# Mutating a minibinder against a phage tail assembly chaperone

The target was a phage tail assembly chaperone from an unclassified Exiguobacterium, or possibly one domain of it: MAKKTKLELLLGMKPVGNRDIYPSQRFKDAGAAITIRPITDEEFKAAQNLATDTSGEMDETVASLALIEKALVEPTVDELREATGALTNDAALRNQFLLGERAKISSEILSLSGLDMSFNAAVDEAKK

The starting design was a 63-residue minibinder: MEELKKRLDYLVKYLRELQEKLKVVPEESPDNIMYLKQAVGAIMKIYYVIDQIEKVKEAEENS

Predicted complex (target, then binder):
């Protein structure tokens, strides 16, 4: 019986790819999928920093917008902003996606990036 | 440091409670929308506190 090391099994895994999602029923009804990608640790930290004030309080709405801005692949937030004439990326996202749709998209970004499941080990290590 | 660890414990418990609520609420309900938003925020806050704990550890090691 051939035996693979845990390292060999890891190295044989495919990279995480993009995900097509429908943020709501209205998107499903229109056949209008959006495409997101996984975010890097650096991108996640940038989103945290943007959403967090100097006292450490986080604005959850800003956090969701920051995640979406980084992870949209089709359309990109820049494409959306330009096509709609919005003044800012935040405005583009707020105009095109309802609050619940943005909550769904940002949760899918975290899921695709493994951030909603991988925190337990980091928590345990931090508490040591 | 102890305050940061207590905050981390609170946030993890809070997130787990949100995850349990998300299992039973209908996807289209206003409660589902609220819990998803709060869960995203909680995950981000957890990692923020972890980063702060690591900074404190580094400062203690370098002092």
């Amino acid at each position: 019986m051939a035996k693979k090391t845990k390292l060999e099994l890891l190295l044989g895994m495919k990279p995480v790819g993009n995900r097509d999602i429908y943020p709501s029923q209205r998107f499903k009804d229109a056949g209008a999928a959006i495409t997101i990608r996984p975010i890097t640790d650096e991108e996640f930290k940038a989103a945290q920093n943007l959403a967090t004030d100097t006292s450490g309080e986080m604005d959850e709405t800003v956090a969701s917008l920051a995640l979406i801005e980084k992870a949209l692949v089709e359309p990109t937030v820049d494409e959306l902003r330009e096509a709609t004439g919005a003044l800012t990326n935040d405005a583009a996202l707020r105009n095109q996606f309802l609050l619940g749709e943005r909550a769904k998209i940002s949760s899918e970004i975290l899921s695709l990036s493994g951030l909603d499941m991988s925190f337990n080990a980091a928590v345990d290590e931090a508490k040591k | 440091m102890e305050e940061l660890k207590k905050r981390l414990d609170y946030l993890v418990k809070y997130l787990r409670e949100l995850q349990e609520k998300l299992k039973v609420v209908p996807e289209e309900s206003p409660d589902n929308i609220m819990y998803l938003k709060q869960a995203v925020g909680a995950i981000m806050k957890i990692y923020y506190v972890i980063d702060q704990i690591e900074k404190v550890k580094e400062a203690e090691e370098n002092s």

All structures and outcomes here were computed, and none was measured in a laboratory.

The binder met the target with two helices and their connecting loop. On helix 2, binder M44 sat in a largely hydrophobic pocket formed by target F44, A47, Q48, M58, A63 and L67. Helix 1 ran along target F119, V123 and K127. Each round mutated the incumbent, the best design so far, and was judged against it.

## Round 1: K5L/R16K/M44F

On a first computed look, K5L/R16K/M44F seemed to help binding. Binder F44 kept methionine's pocket contacts, and its ring may have filled the space better. On helix 1, K16 reached target F119 and hydrogen-bonded to N120, while L5 gave up a hydrogen bond to target K127. No mutation could be credited alone, and all were carried forward.

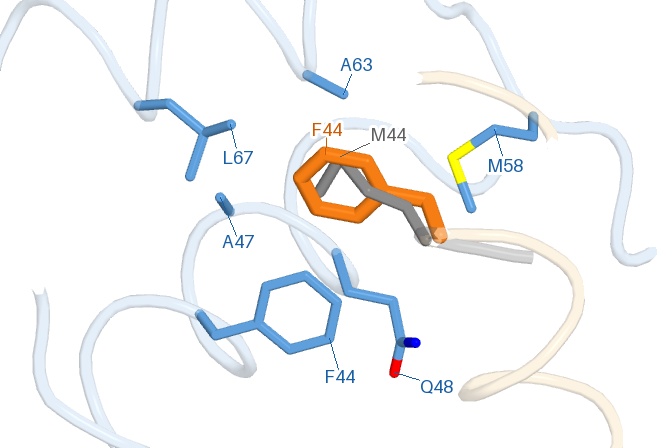
M44F, with the old side chain gray, the new one orange, and target F44, A47, Q48, M58, A63 and L67 blue. The close-ups each come from a single predicted structure, whose polar contacts are dashed; the text goes by what most predictions agree on, which may be fewer bonds.

## Round 2: L8I/Y47I

Predicted binding after L8I/Y47I was far weaker. Binder I8 still touched target V123. On helix 2, I47 lost tyrosine's hydrogen bonds to target S118 and the F119 backbone, along with its contact with A122, suggesting that isoleucine was too short here. The pair was dropped.

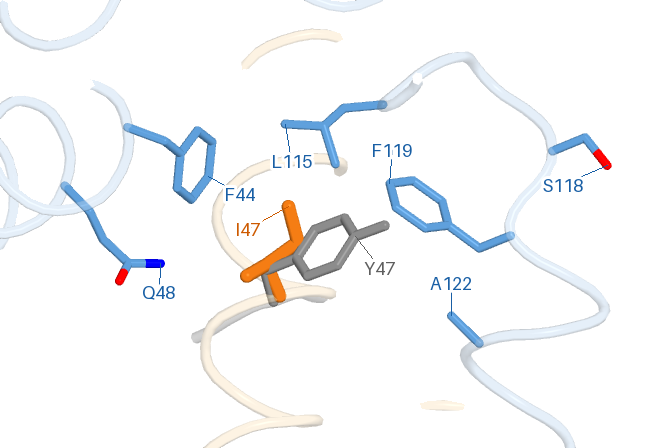
Y47I beside target F44, L115, S118, F119 and A122.

## Round 3: Q19Y/Y48W

The Q19Y/Y48W variant was modelled as likely on par with the incumbent. Binder Y19 preserved a hydrogen bond to the target D116 backbone and added contact with F119. Binder W48 met target Q48, T52 and G56, just as tyrosine had. The added bulk brought no evident benefit and was not kept.

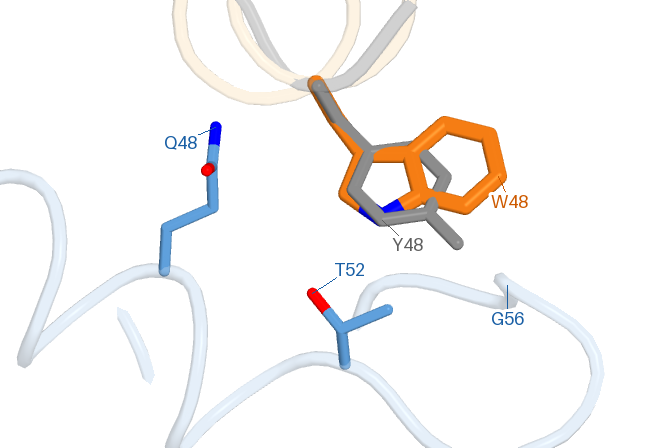
Y48W against target Q48, T52 and G56.

## Round 4: Y47W/Y48K

The Y47W/Y48K change was predicted to help binding. Binder W47 stayed against target F44, L115 and F119, trading tyrosine's hydrogen bonds for one to the L115 backbone. A broad ring bearing a donor plausibly suited this hydrophobic patch. Binder K48 retained only target Q48, while binder K37 gained a salt bridge to target E60. The pair joined the incumbent, their separate contributions unresolved.

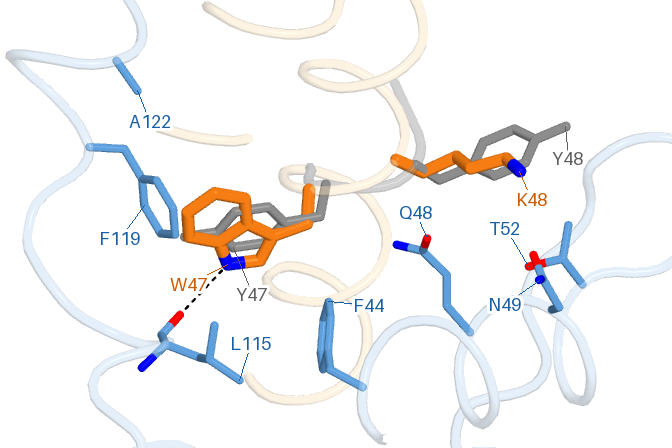
Y47W/Y48K with target F44, Q48, T52, L115 and F119.

## Round 5: L8R/E27D/L36D

Binding was computed for L8R/E27D/L36D, which hurt it greatly. In the binder's loop, the shorter D27 lost salt bridges to target K28 and K104. Binder D36 lost contact with target K104, and binder R8 set a charge against target V123. Broken ion pairs and charges in formerly hydrophobic positions could both have contributed. The incumbent stayed.

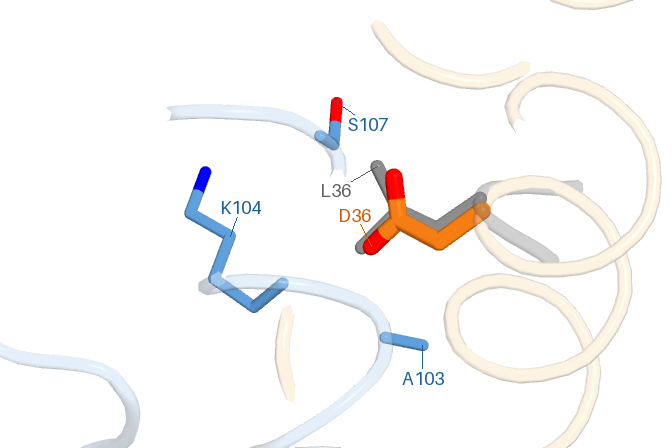
L36D near target A103, K104 and S107.

## Round 6: L15V/K16N/E28L

Modelled binding of the target deteriorated after L15V/K16N/E28L. Binder V15 still touched target F119, but N16 lost lysine's hydrogen bond to target N120, perhaps for lack of reach. New contacts from binder loop residue L28 to target P23, S24 and K104 apparently did not compensate, and the set was discarded.

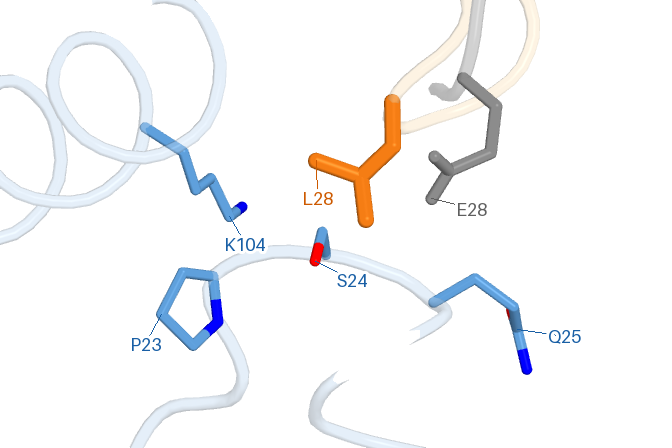
E28L beside target P23, S24, Q25 and K104.

## Round 7: K16Y/K37H

In the prediction, K16Y/K37H seemed to hurt binding. Binder Y16 found no lasting partner. On helix 2, H37 remained beside target E60 and T61 but lost the salt bridge and hydrogen bond to them, as might be expected of a shorter, mostly neutral side chain. Both lysines were retained.

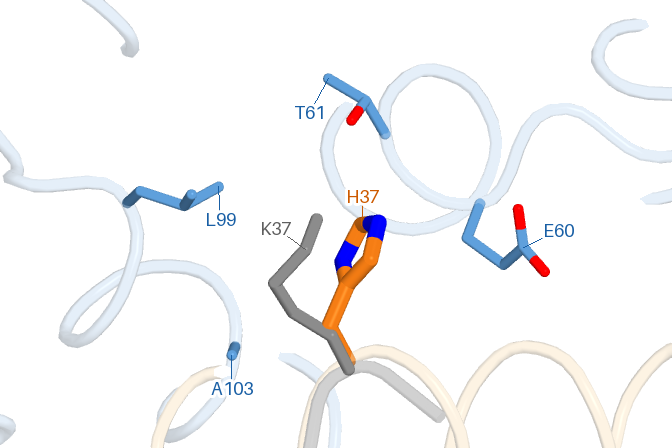
K37H with target E60, T61, L99 and A103.

## Round 8: E27P/K37S

Binding after E27P/K37S was predicted to be weaker. Binder P27 lost the salt bridges to target K28 and K104, while S37 let go of target E60, T61 and L99 and only grazed A103. Binder K45 paired with target E60 instead, apparently without making up the losses. Neither mutation was kept.

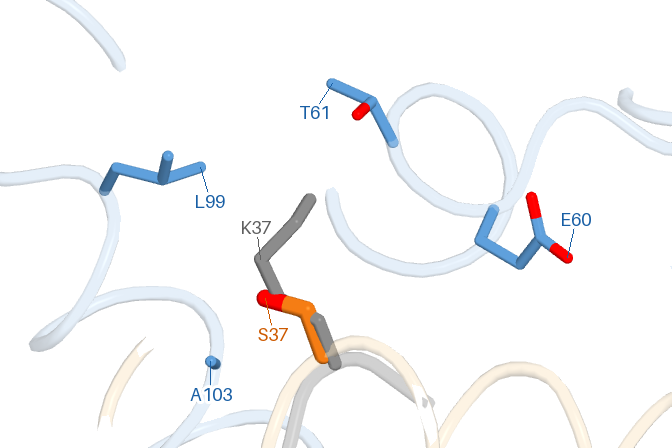
K37S with target E60, T61, L99 and A103.

## Round 9: K6E/I33V

The K6E/I33V variant was expected to bind about as well as the incumbent. Binder position 6 had no persistent target contact before or after, and on helix 2 the smaller V33 rested against target G100 as isoleucine had. The incumbent was left unchanged.

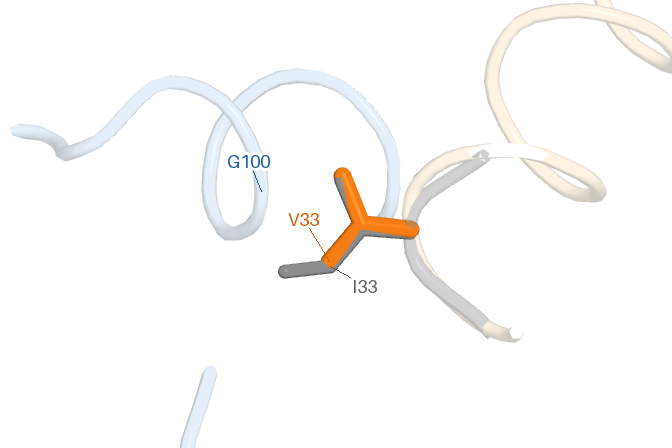
I33V against target G100.

## Round 10: E28N/K57A

The E28N/K57A change hurt predicted binding. Binder position 28 had no stable partner in either form. Near the end of helix 2, A57 lost lysine's hydrogen bonds to the backbone of target E125, A126 and K128. That seemed the likelier cause, since lysine suits the exposed carbonyls where a helix ends. The pair was rejected.

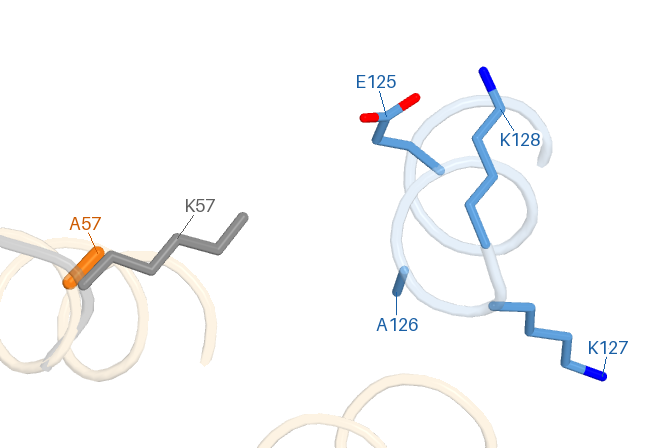
K57A near target E125, A126, K127 and K128.

## Round 11: F44V/W47R

Binding was modelled for F44V/W47R, which hurt it severely. The binder could not be placed reliably, so no new contacts could explain the result. Removing the aromatic rings that had flanked target F44 plausibly undermined the hydrophobic centre of the interface. The incumbent kept both rings.

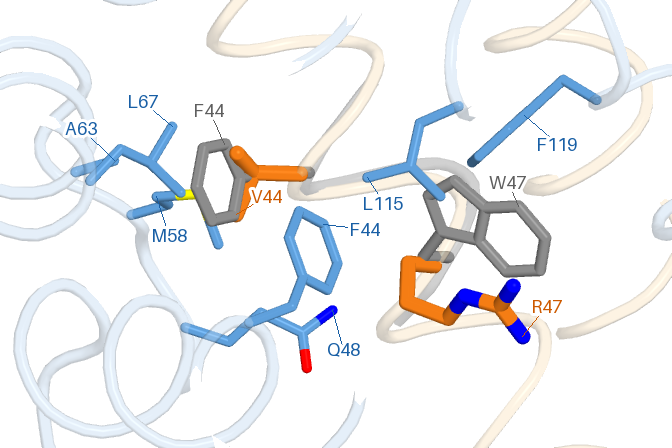
F44V/W47R with target F44, M58, L67, L115 and F119.

## Round 12: E28K/F44L/I53L

Predicted binding of the target deteriorated sharply after E28K/F44L/I53L, and the binder's placement was again uncertain. Leucine may have underfilled the pocket at binder position 44. However, the loop's charge reversal or the replacement of binder I53, which had touched target A126, could also have mattered. Nothing was carried forward.

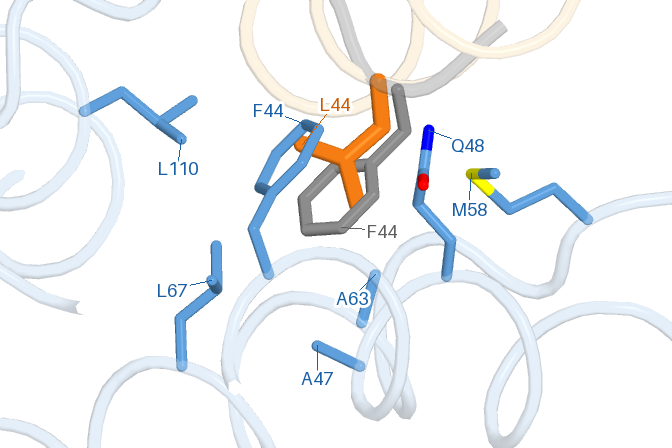
F44L with target F44, A47, Q48, M58, A63, L67 and L110.

## Round 13: V12L/K37M/F44Y

As computed, V12L/K37M/F44Y seemed to hurt binding badly. Binder L12 kept valine's contacts, but the uncharged M37 lost target E60 and T61. Binder Y44 no longer nestled against target A47 and Q48, though its backbone hydrogen bond survived. The pocket may have tolerated the added hydroxyl poorly. The incumbent stood.

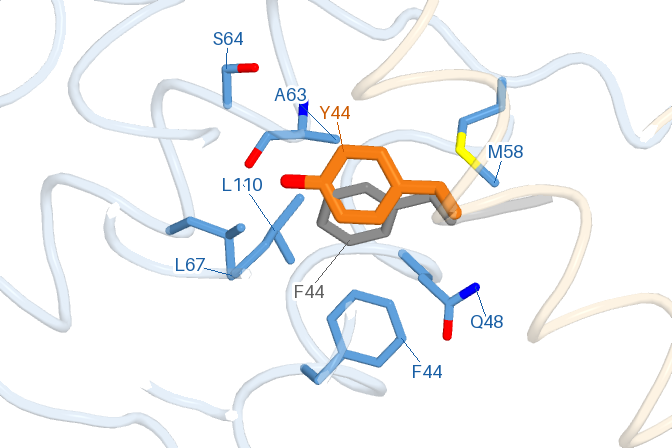
F44Y among target F44, Q48, M58, A63 and L67.

## Round 14: Q19K/I33V

Predicted binding after Q19K/I33V was stronger. On helix 1, K19 replaced a hydrogen bond to the target D116 backbone with a salt bridge to its side chain, while binder V33 still touched target G100. Since I33V had been part of a neutral pair in round 9, the new charge pairing was the likelier source of the gain, though it was never tested alone. Both mutations entered the incumbent.

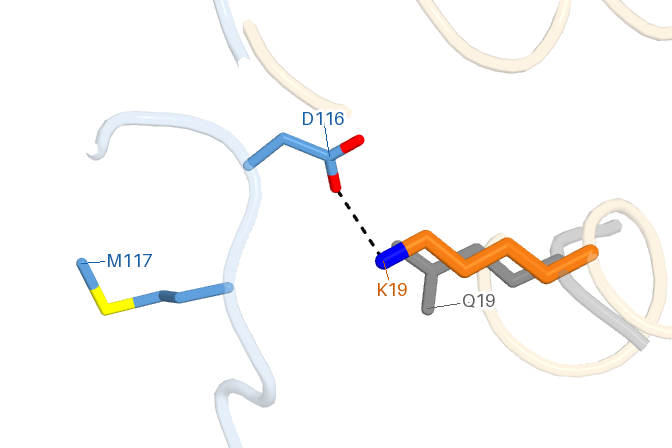
Q19K beside target D116 and M117.

## Round 15: L15Y/E54M

The L15Y/E54M variant was modelled as likely looser than the incumbent. Binder Y15 stayed on target F119, and M54 gained contact with target A126. Elsewhere, binder L5, V12 and K16 lost target A126, V123 and N120 respectively, hinting that the bulkier ring disturbed helix 1. The pair was dropped.

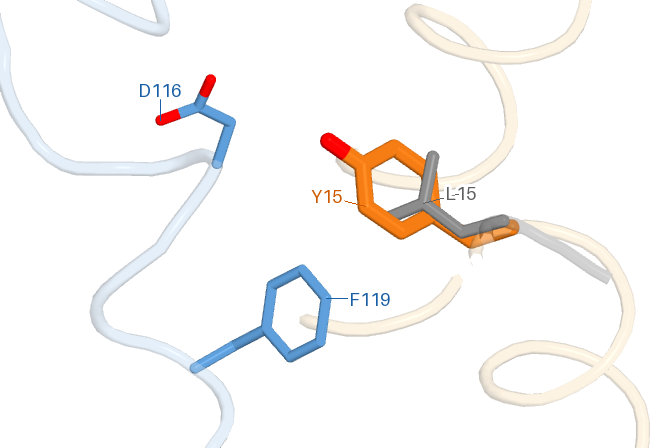
L15Y near target D116 and F119.

## Round 16: L15Y/K37H/E61A

The L15Y/K37H/E61A change greatly hurt predicted binding. Binder H37 again lacked lysine's polar bonds to target E60 and T61. Binder Y15 still met target F119, but neighbouring K16 and K19 lost their bonds to target N120 and D116. Binder position 61 had no regular partner either way, so those polar losses offered the simpler explanation. The incumbent held.

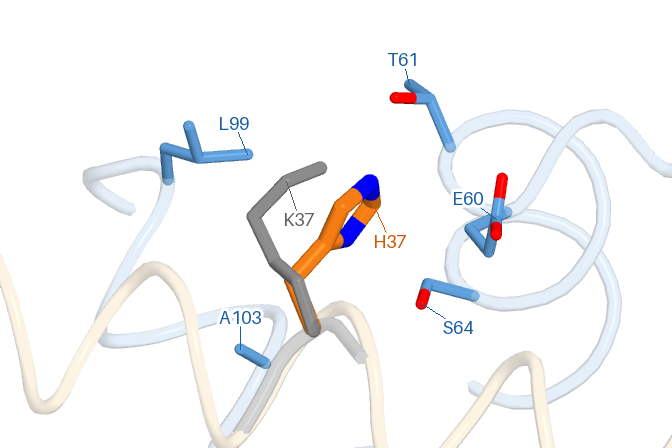
K37H with target E60, T61, S64, L99 and A103.

## Round 17: L8I/V33I

Binding was computed for L8I/V33I, which weakened it. Binder I8 and I33 kept their respective partners, target V123 and G100, so direct contacts did not explain the decline. Helix 1 lost the same contacts as in round 15, possibly reflecting a shift in its seating. Neither mutation was adopted.

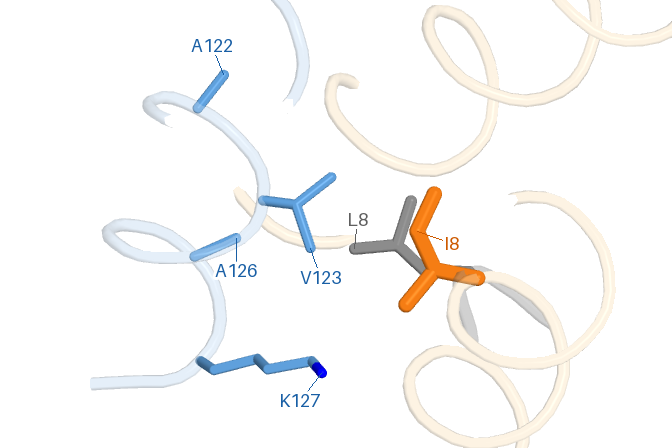
L8I beside target A122, V123, A126 and K127.

## Round 18: K19M/K37H

Modelled binding of the target deteriorated steeply after K19M/K37H. Binder M19 lost the salt bridge to target D116, and H37 lost the one to target E60. Methionine offers much of lysine's length without its charge, which suggested that charge mattered here. The incumbent remained.

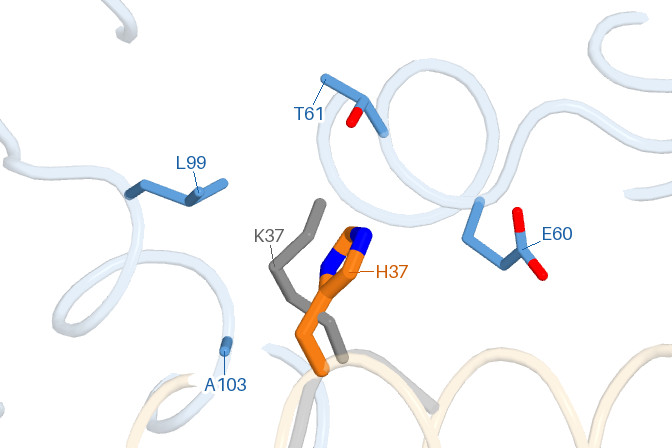
K37H near target E60, T61, L99 and A103.

## The final design: K5L/R16K/Q19K/I33V/M44F/Y47W/Y48K

The best design combined the mutations of rounds 1, 4 and 14: MEELLKRLDYLVKYLKELKEKLKVVPEESPDNVMYLKQAVGAIFKIWKVIDQIEKVKEAEENS

It was predicted to bind far better than the starting design, with a confidently modelled interface.

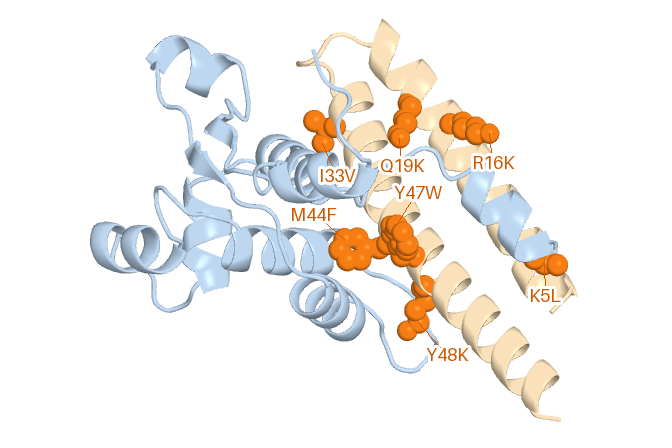
The final complex, with the target pale blue, the binder pale orange and side chains that differ from the start as orange spheres.

## What this target wanted from a binder

The predictions favored an aromatic centre on helix 2, with phenylalanine at binder position 44 in the pocket and tryptophan at 47 against target F44, L115 and F119. Aliphatic side chains supported it, including binder L8, V12 and L15 along target F119 and V123. Binder V40 and I43 lay against target L110 but were never varied.

Around that centre, the predictions favored long charged side chains: binder K19 for target D116, K37 for target E60 and T61, K16 for target N120, K57 for the target's C-terminal backbone, and E27 for target K28. Binder position 48 appeared more permissive.

Because mutations always came in groups, the warnings remained inferences. The predictions disfavored designs with smaller side chains or tyrosine at binder position 44, isoleucine or arginine at 8 or 47, tyrosine or valine at 15, or aspartate at 36. Every variant that replaced binder K16, K19, E27, K37 or K57 was also predicted to bind more weakly.